Recognition of a DUF3892 domain by a nanobody

The surface covered by the nanobody takes in the end of a helix, the loop that follows it and neighbouring strands of a DUF3892 domain-containing protein from Alphaproteobacteria. It mixes nonpolar side chains with charged groups and exposed backbone. All structures and changes in binding described here come from computation, and none has been measured.

Target sequence: MGAFQVTCHKPDNDDRDRRLQGVGGPGGGGWYRTIDAMITLIKGGDQFWTVDQKGNSVWIIVAERNGREYIKTQSDGLEPNNLLALPVCP

Starting nanobody: QVQLVESGGSLVQPGGSLRLSCAASGRTFGLQTMGWFRQAPGKEREFVAAISLSDGSTNYADSAKGRFTLSRDNTKNTVYLQMNSLKPDDTAVYYCAAGYAIGPSRDEDDYTYWGQGTQVTVSS

Modelled complex:
């Protein structure tokens, strides 16, 4: 199991529940995973994190909205985090 | 998927005790956190307590500190909320929740699965 940094996203402006097609990061020369792939990896024990707008490292977790699973940054009581604030993946 | 089943809710007198249980079943591999929330009539659902399934660390709402103890049974994916010194203000439906948050999260939006709730009533 490993911990991987997410640095970019691809939005899904038509999917109000998930709002993302996927996310990516720099490891291994660049990688990209769909939301479904990320959910599978997180449930399997892989850990993903990103840096929020204040520069804090935050975990990315599986959550649920309207009966559908998605991914979000974990809340810590300090600042809300939003994967949509990351740059768009190339 | 994961199913959560709460039990142990009852009517008790002020000063009494109850022990709530929540059993997780299904695809429970990878769950990281379990917790309890409650909702009283006319109020918003609020955090009560949570426990990390990886290291056992806990987090309690101020209203629960010193009176409630959250523990777990690793072998059965079950958590227990021991509630002592119950007060009328503790009357609520208690919901078990589980998810993939790292550490005992206080934020209900960090939880993926929810039980149907168990009613606790504290009345003379």
């Amino acid at each position: 199991m490993g911990a991987f940094q997410v640095t970019c996203h691809k939005p899904d402006n038509d999917d109000r529940d998930r709002r993302l097609q996927g996310v990516g990061g720099p490891g291994g020369g660049g990688w990209y995973r769909t939301i479904d792939a990320m959910i599978t990896l997180i449930k399997g024990g892989d850990q993903f994190w990103t840096v929020d707008q204040k520069g804090n490292s935050v975990w990315i977790i599986v959550a649920e909205r309207n009966g559908r699973e998605y991914i979000k940054t974990q809340s810590d009581g300090l600042e809300p985090n939003n994967l949509l604030a990351l740059p768009v993946c190339p | 998927q994961v199913q959560l089943v709460e039990s142990g809710g009852s009517l008790v007198q002020p000063g009494g005790s109850l022990r709530l249980s929540c059993a997780a079943s299904g695809r429970t591999f990878g769950l990281q956190t379990m917790g309890w929330f409650r909702q009283a009539p006319g109020k918003e659902r609020e955090f009560v307590a949570a426990i990390s399934l990886s290291d056992g660390s806990t987090n309690y709402a101020d209203s629960a500190k010193g009176r409630f103890t959250l523990s777990r049974d690793n072998t059965k994916n079950t958590v227990y909320l021991q509630m002592n010194s119950l007060k009328p203000d503790d009357t609520a439906v208690y919901y078990c929740a589980a998810g993939y948050a790292i550490g005992p999260s206080r934020d209900e939006d960090d939880y993926t699965y929810w039980g149907q709730g168990t009613q606790v009533t504290v009345s003379s």

Residues are numbered sequentially along each chain, without an antibody numbering scheme. At the start, the binder's CDR1 rests Phe29 on target Gly44, and CDR3 supplies the rest of the interface. Tyr100 lies against target Ile42, Lys43 and Val62, Ile102 covers target Trp59, and Asp110 forms a salt bridge with target Lys72. Every mutation is in the binder. Each design is built on and compared with the reference, the best design up to that point.

1. Thr112Lys is predicted to be very harmful. In CDR3, Thr112 hydrogen-bonds to the backbone of target Val62 and sits against Ala63. With lysine, no reliable bound arrangement emerges. A long, charged side chain may suit this close approach to backbone and nonpolar groups poorly, even with target glutamates nearby.

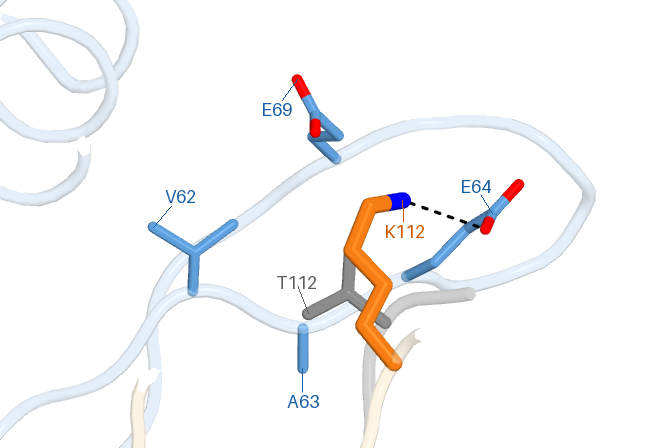
Thr112Lys beside target Val62, Ala63, Glu64 and Glu69, with the old side chain gray, the new one orange and the target's residues blue. In every panel, a dashed line is a polar contact in that particular model; the text goes by what most predictions agree on, which may be fewer bonds.

2. Ala101Thr + Asp109Glu is expected to reduce affinity sharply. In the reference, Ala101 touches target Gln74, while Asp109 only grazes Ala63 and Lys72. The mutations add a branch to one CDR3 side chain and lengthen the other. The complex cannot be modelled with confidence, and the old contacts do not reveal which is responsible.

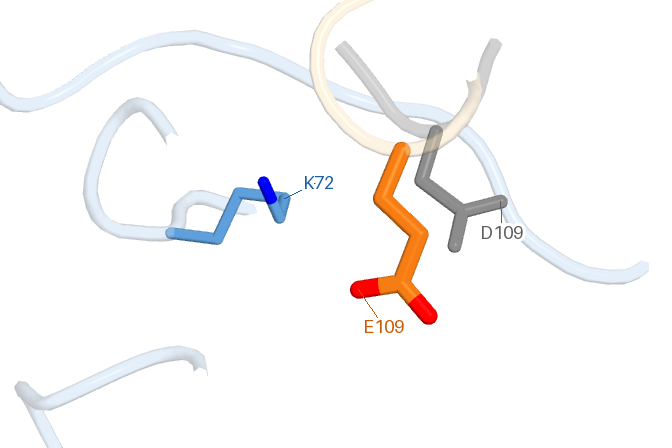
Asp109Glu, shown with target Lys72.

3. Asp107Ser + Thr112Lys gives a large predicted loss, again without a dependable model of the complex. Asp107 had rested on target Ser75 and hydrogen-bonded to it, and serine is shorter and uncharged. Since Thr112Lys alone has a similar outcome, little can be learned about position 107. The starting nanobody remains the reference.

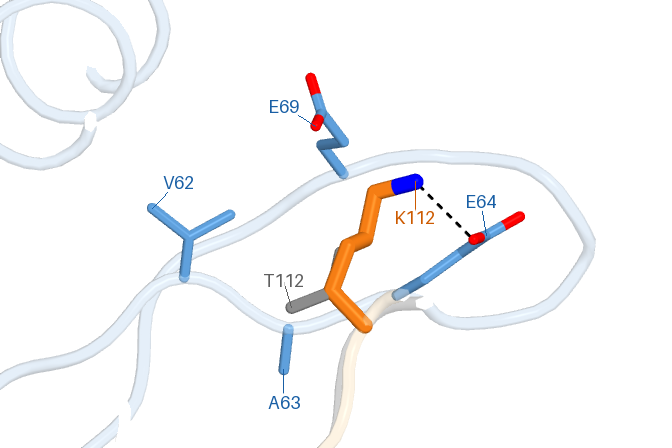
Thr112Lys with target Val62, Ala63, Glu64 and Glu69.

4. Thr112Ala + Tyr113Arg is predicted to be harmless, but no improvement. Alanine gives up the hydrogen bond to target Val62 while lying against Val62 and Ala63. Tyr113 had hydrogen-bonded to target Lys43 and Glu69; arginine forms a salt bridge with Glu69 but brings its positive charge close to Lys43. Attraction and repulsion may cancel, and the threonine hydroxyl seems dispensable in this pairing. Neither mutation is kept.

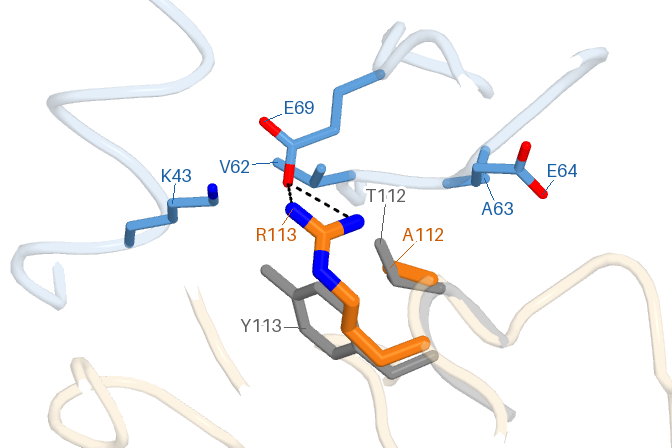
Thr112Ala + Tyr113Arg among target Lys43, Val62, Ala63, Glu64 and Glu69.

5. Gly103Leu is predicted to boost binding. Glycine at this CDR3 position has no lasting contact, whereas leucine lies against target Trp59 and Gln74 and hydrogen-bonds to Gln74 through its backbone. Nearby, Ala101 shifts from target Gln74 to Ile61, Ile102 reaches Gln47, and Asp107 exchanges Ser75 for a salt bridge with Lys72. Leucine probably both covers exposed surface and restrains a loop that glycine left flexible. This design becomes the reference.

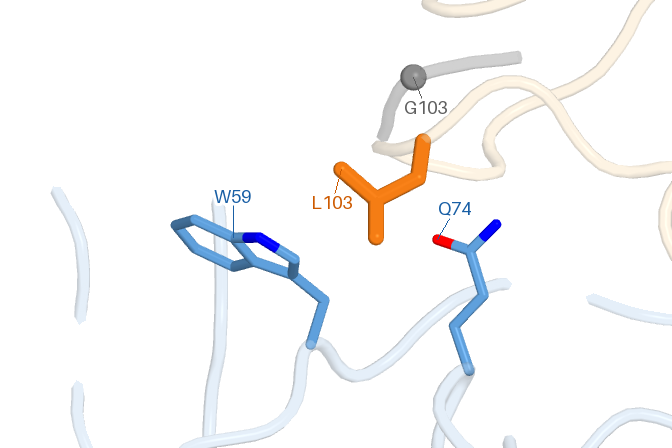
Gly103Leu next to target Trp59 and Gln74.

6. Gln32Arg + Asp109Tyr is predicted to diminish binding greatly. In CDR1, Gln32 only brushes target Gln47, whereas arginine lies against it and hydrogen-bonds to the backbone of Gly45. In CDR3, the backbone hydrogen bond that Asp109 now makes with the backbone of target Glu64 disappears, and Leu103 stops packing against Trp59 and Gln74. Disturbance of CDR3 may outweigh the new CDR1 contacts, although the mutations are not separated.

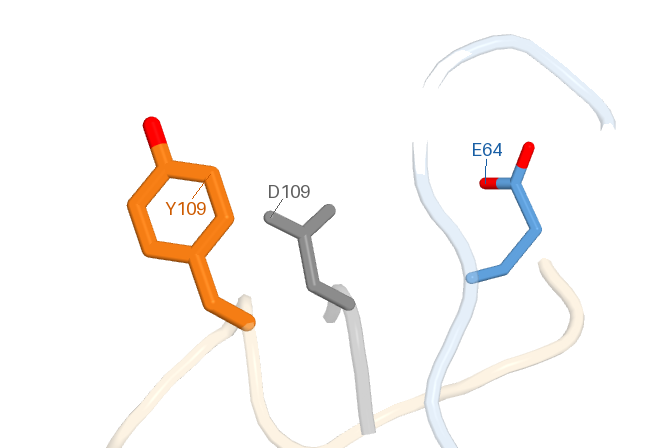
Asp109Tyr, shown with target Glu64.

7. Asp109Asn + Tyr111Trp is expected to reduce affinity. Asparagine is close to aspartate in size, yet the backbone bond to target Glu64 is lost, as are the Asp107 salt bridge with target Lys72 and the packing of Leu103 on target Gln74. Tryptophan, like the tyrosine before it, scarcely reaches the target. Aspartate may help shape the loop, but the larger ring could also be the cause.

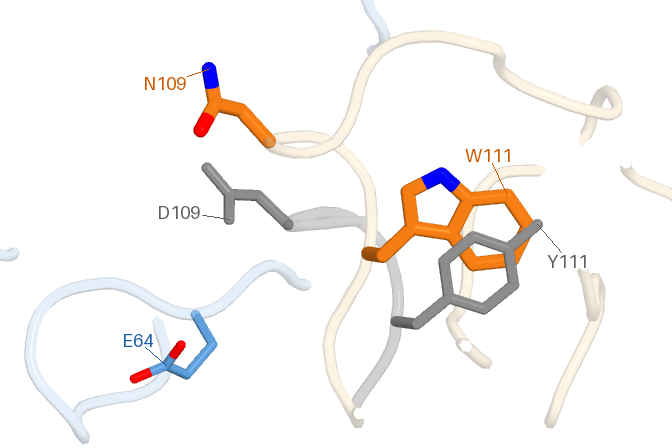
Asp109Asn + Tyr111Trp near target Glu64.

8. Asp109Met + Thr112Arg brings a large predicted loss. Thr112 makes only glancing contact in this reference, and arginine reaches target Glu64 and Glu69, forming a salt bridge with the latter. However, the same CDR3 contacts vanish as in design 7, including the backbone bond at position 109. A new ion pair apparently cannot compensate for a displaced loop.

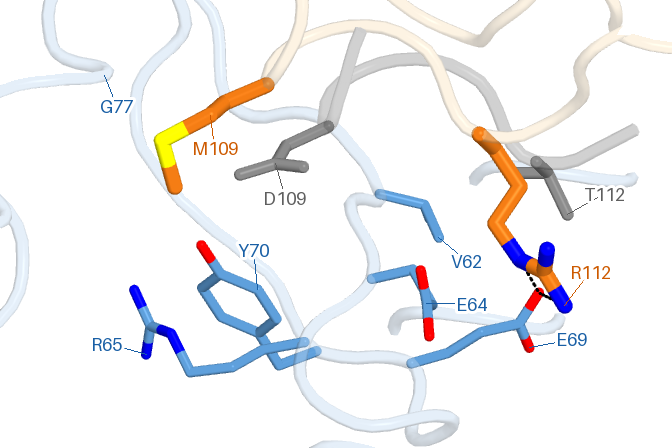
Thr112Arg + Asp109Met with target Val62, Glu64, Arg65, Glu69 and Tyr70.

9. Tyr100Arg + Thr112Ser is predicted to be strongly harmful, and no trustworthy complex is obtained. The Tyr100 ring had lain against target Lys43 and Val62. Arginine would put a positive charge beside that lysine and remove a broad aromatic face. This seems a likelier cause than trimming the lightly engaged Thr112, though neither is tested alone.

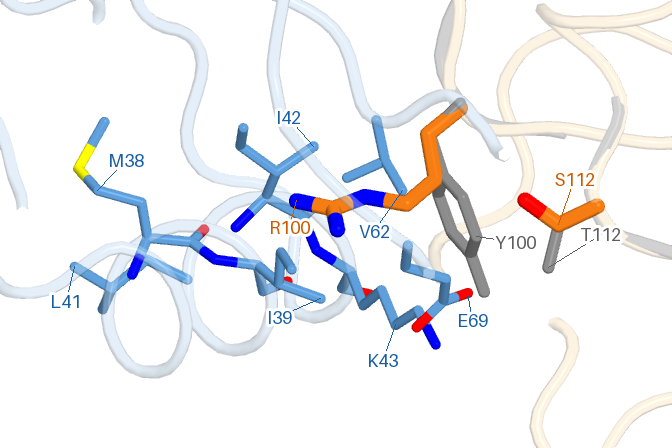
Tyr100Arg + Thr112Ser laid onto the earlier design's pose, with target Ile39, Ile42, Lys43, Val62 and Glu69.

10. Leu103Tyr + Asp110Tyr is expected to reduce affinity severely, leaving the binder's placement uncertain. Leu103 had covered target Trp59 and Gln74, while Asp110 lay against Ile61 and paired with Lys72. Tyrosine cannot preserve that salt bridge, and the added rings may crowd the interface. The Gly103Leu design is still the reference.

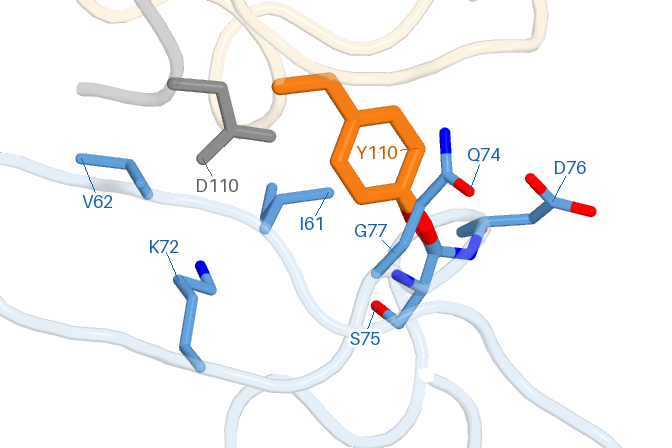
Asp110Tyr with target Ile61, Val62, Lys72, Gln74 and Ser75.

11. Ile102Met + Thr112Leu is predicted to be helpful. Methionine keeps isoleucine's contacts with target Gln47 and Trp59 and the backbone hydrogen bond to Gln74. Leucine turns a glancing contact into packing along target Val62, Ala63, Glu64 and Glu69, although Ala101 leaves target Ile61 and Leu103 leaves Trp59. Better nonpolar coverage at position 112 is a plausible explanation, but methionine may contribute. Both mutations enter the reference.

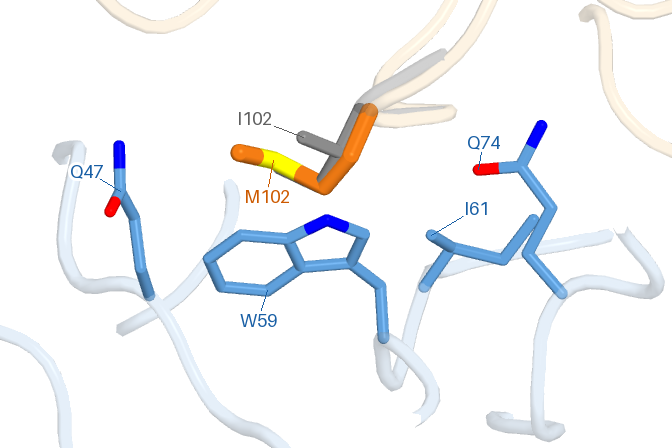
Ile102Met among target Gln47, Trp59, Ile61 and Gln74.

12. Gln32Arg + Leu112Ile is expected to enhance affinity. Where glutamine has no lasting contact, arginine again reaches target Gln47 and the backbone of Gly45, whose carbonyl is a natural partner for a guanidinium group. Isoleucine confines its packing to the nonpolar target residues Val62 and Ala63. Either may account for the gain, and the result points to Asp109Tyr as the likelier problem in design 6. This design becomes the reference.

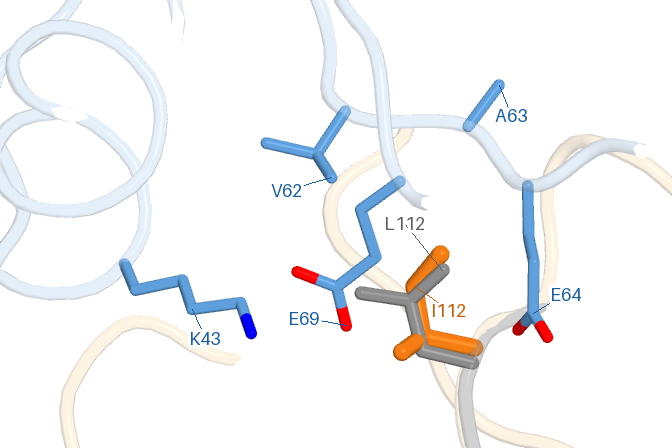
Leu112Ile beside target Lys43, Val62, Ala63, Glu64 and Glu69.

13. Ser105Ile + Tyr113Phe leads to a large predicted loss. Isoleucine rests on target Gln74, which serine only skimmed. Phenylalanine, lacking the hydroxyl, loses tyrosine's faint contact with target Lys43, and Tyr100 no longer touches target Ile42. These modest changes do not fully explain so large an effect.

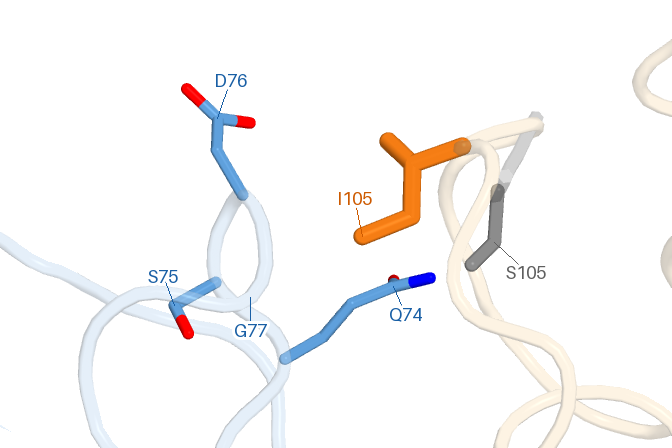
Ser105Ile with target Gln74, Ser75, Asp76 and Gly77.

14. Ser105Asn + Tyr113Thr is likewise predicted to diminish binding greatly. Asparagine gains a hydrogen bond to the backbone of target Ser75, but threonine makes no lasting contact, and Tyr100 again leaves target Ile42. Tyr113 may help position its neighbours, or position 105 may need to stay small. Because designs 13 and 14 each change both sites, they cannot distinguish these possibilities. Neither is kept.

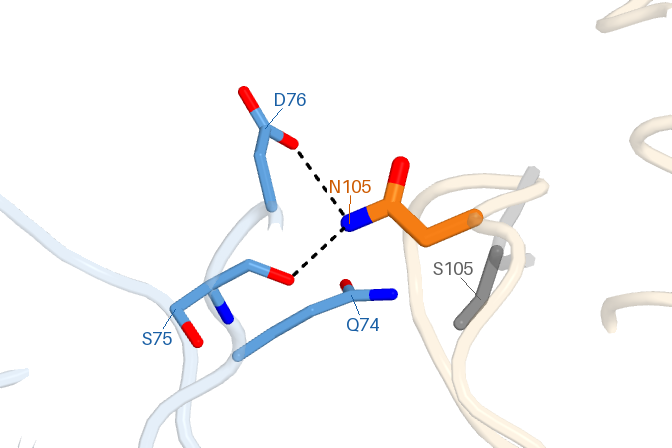
Ser105Asn with target Gln74, Ser75 and Asp76.

15. Leu103Phe + Tyr111Phe leaves predicted binding essentially unchanged. Phe103 retains the packing and backbone hydrogen bond at target Gln74 and extends to Ser75 and Asp76, while Tyr113 regains a hydrogen bond to target Lys43. Position 111 stays clear of the target with either ring. An aromatic residue thus seems tolerated at 103, but with no evident benefit, and the reference stands.

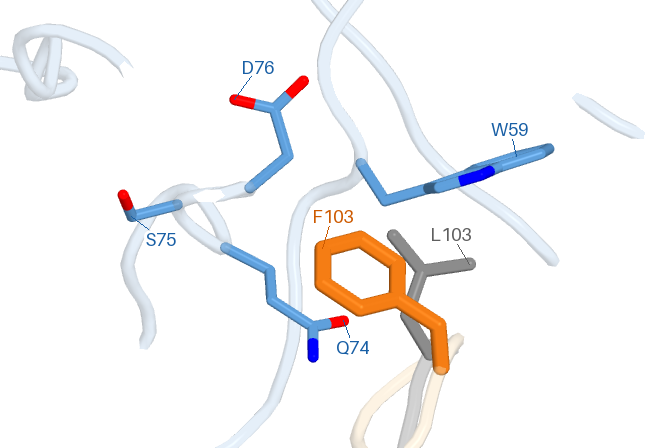
Leu103Phe with target Trp59, Gln74, Ser75 and Asp76.

16. Arg32Tyr is predicted to be very harmful. Tyrosine keeps neither the hydrogen bond to target Gly45 nor the contact with Gln47. Although binder Leu31 now touches Gly45, Phe29 leaves target Gly44, Tyr100 leaves Val62 and Leu103 stops packing on Gln74. This single mutation suggests that arginine's reach and hydrogen-bond donors help seat the whole binder in a way a rigid ring cannot. Arginine is retained.

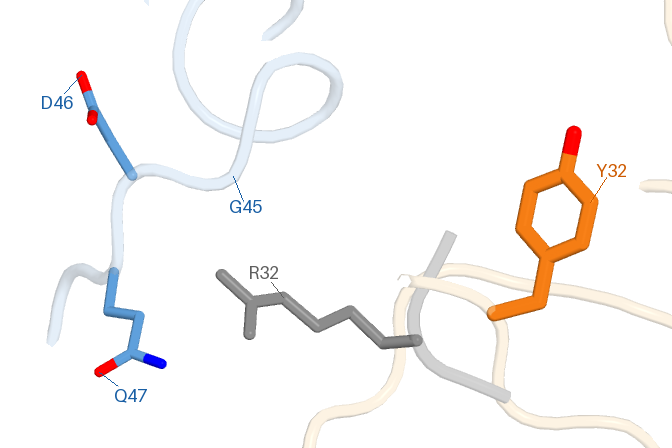
Arg32Tyr beside target Gly45, Asp46 and Gln47.

The best design overall is design 12, which carries Gln32Arg + Ile102Met + Gly103Leu + Thr112Ile. Its interface is modelled with confidence, and it shows a large predicted gain over the starting nanobody.

Final nanobody: QVQLVESGGSLVQPGGSLRLSCAASGRTFGLRTMGWFRQAPGKEREFVAAISLSDGSTNYADSAKGRFTLSRDNTKNTVYLQMNSLKPDDTAVYYCAAGYAMLPSRDEDDYIYWGQGTQVTVSS

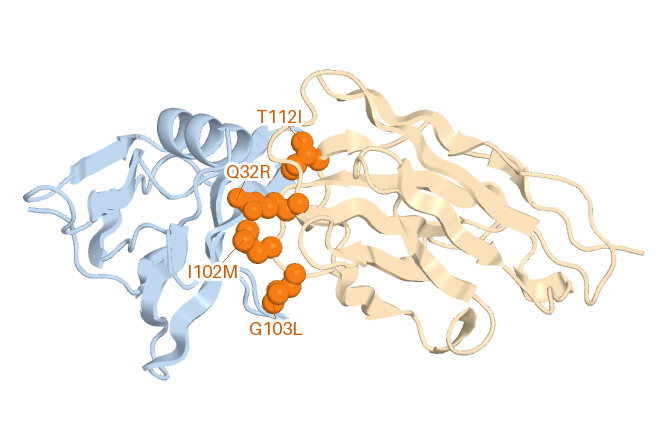
The whole final complex, with the target pale blue, the binder pale orange and the side chains that differ from the start as orange spheres.

Against this target, the predictions favor a largely nonpolar CDR3 face supported by well-placed polar contacts. Tyr100 supplies a ring for target Ile42, Lys43 and Val62, and Met102 a nonpolar chain for Gln47 and Trp59. Position 103 does better with leucine than glycine and tolerates phenylalanine; its backbone and that of 102 bond to target Gln74. Position 112 suits an aliphatic residue such as isoleucine over target Val62 and Ala63. In CDR1, Phe29 covers target Gly44, and arginine at 32 is favored for reaching Gly45 and Gln47.

The predictions also favor keeping Asp107 and Asp110 opposite target Lys72, along with Asp109, whose backbone pairs with target Glu64. Lysine at 112 and tyrosine at 32 are the clearest things to avoid. On the weaker evidence of paired mutations, so are arginine at 100, tyrosine at 110, replacement of Asp109 and joint changes to Ser105 and Tyr113. An added contact offers little predicted benefit when established ones are displaced.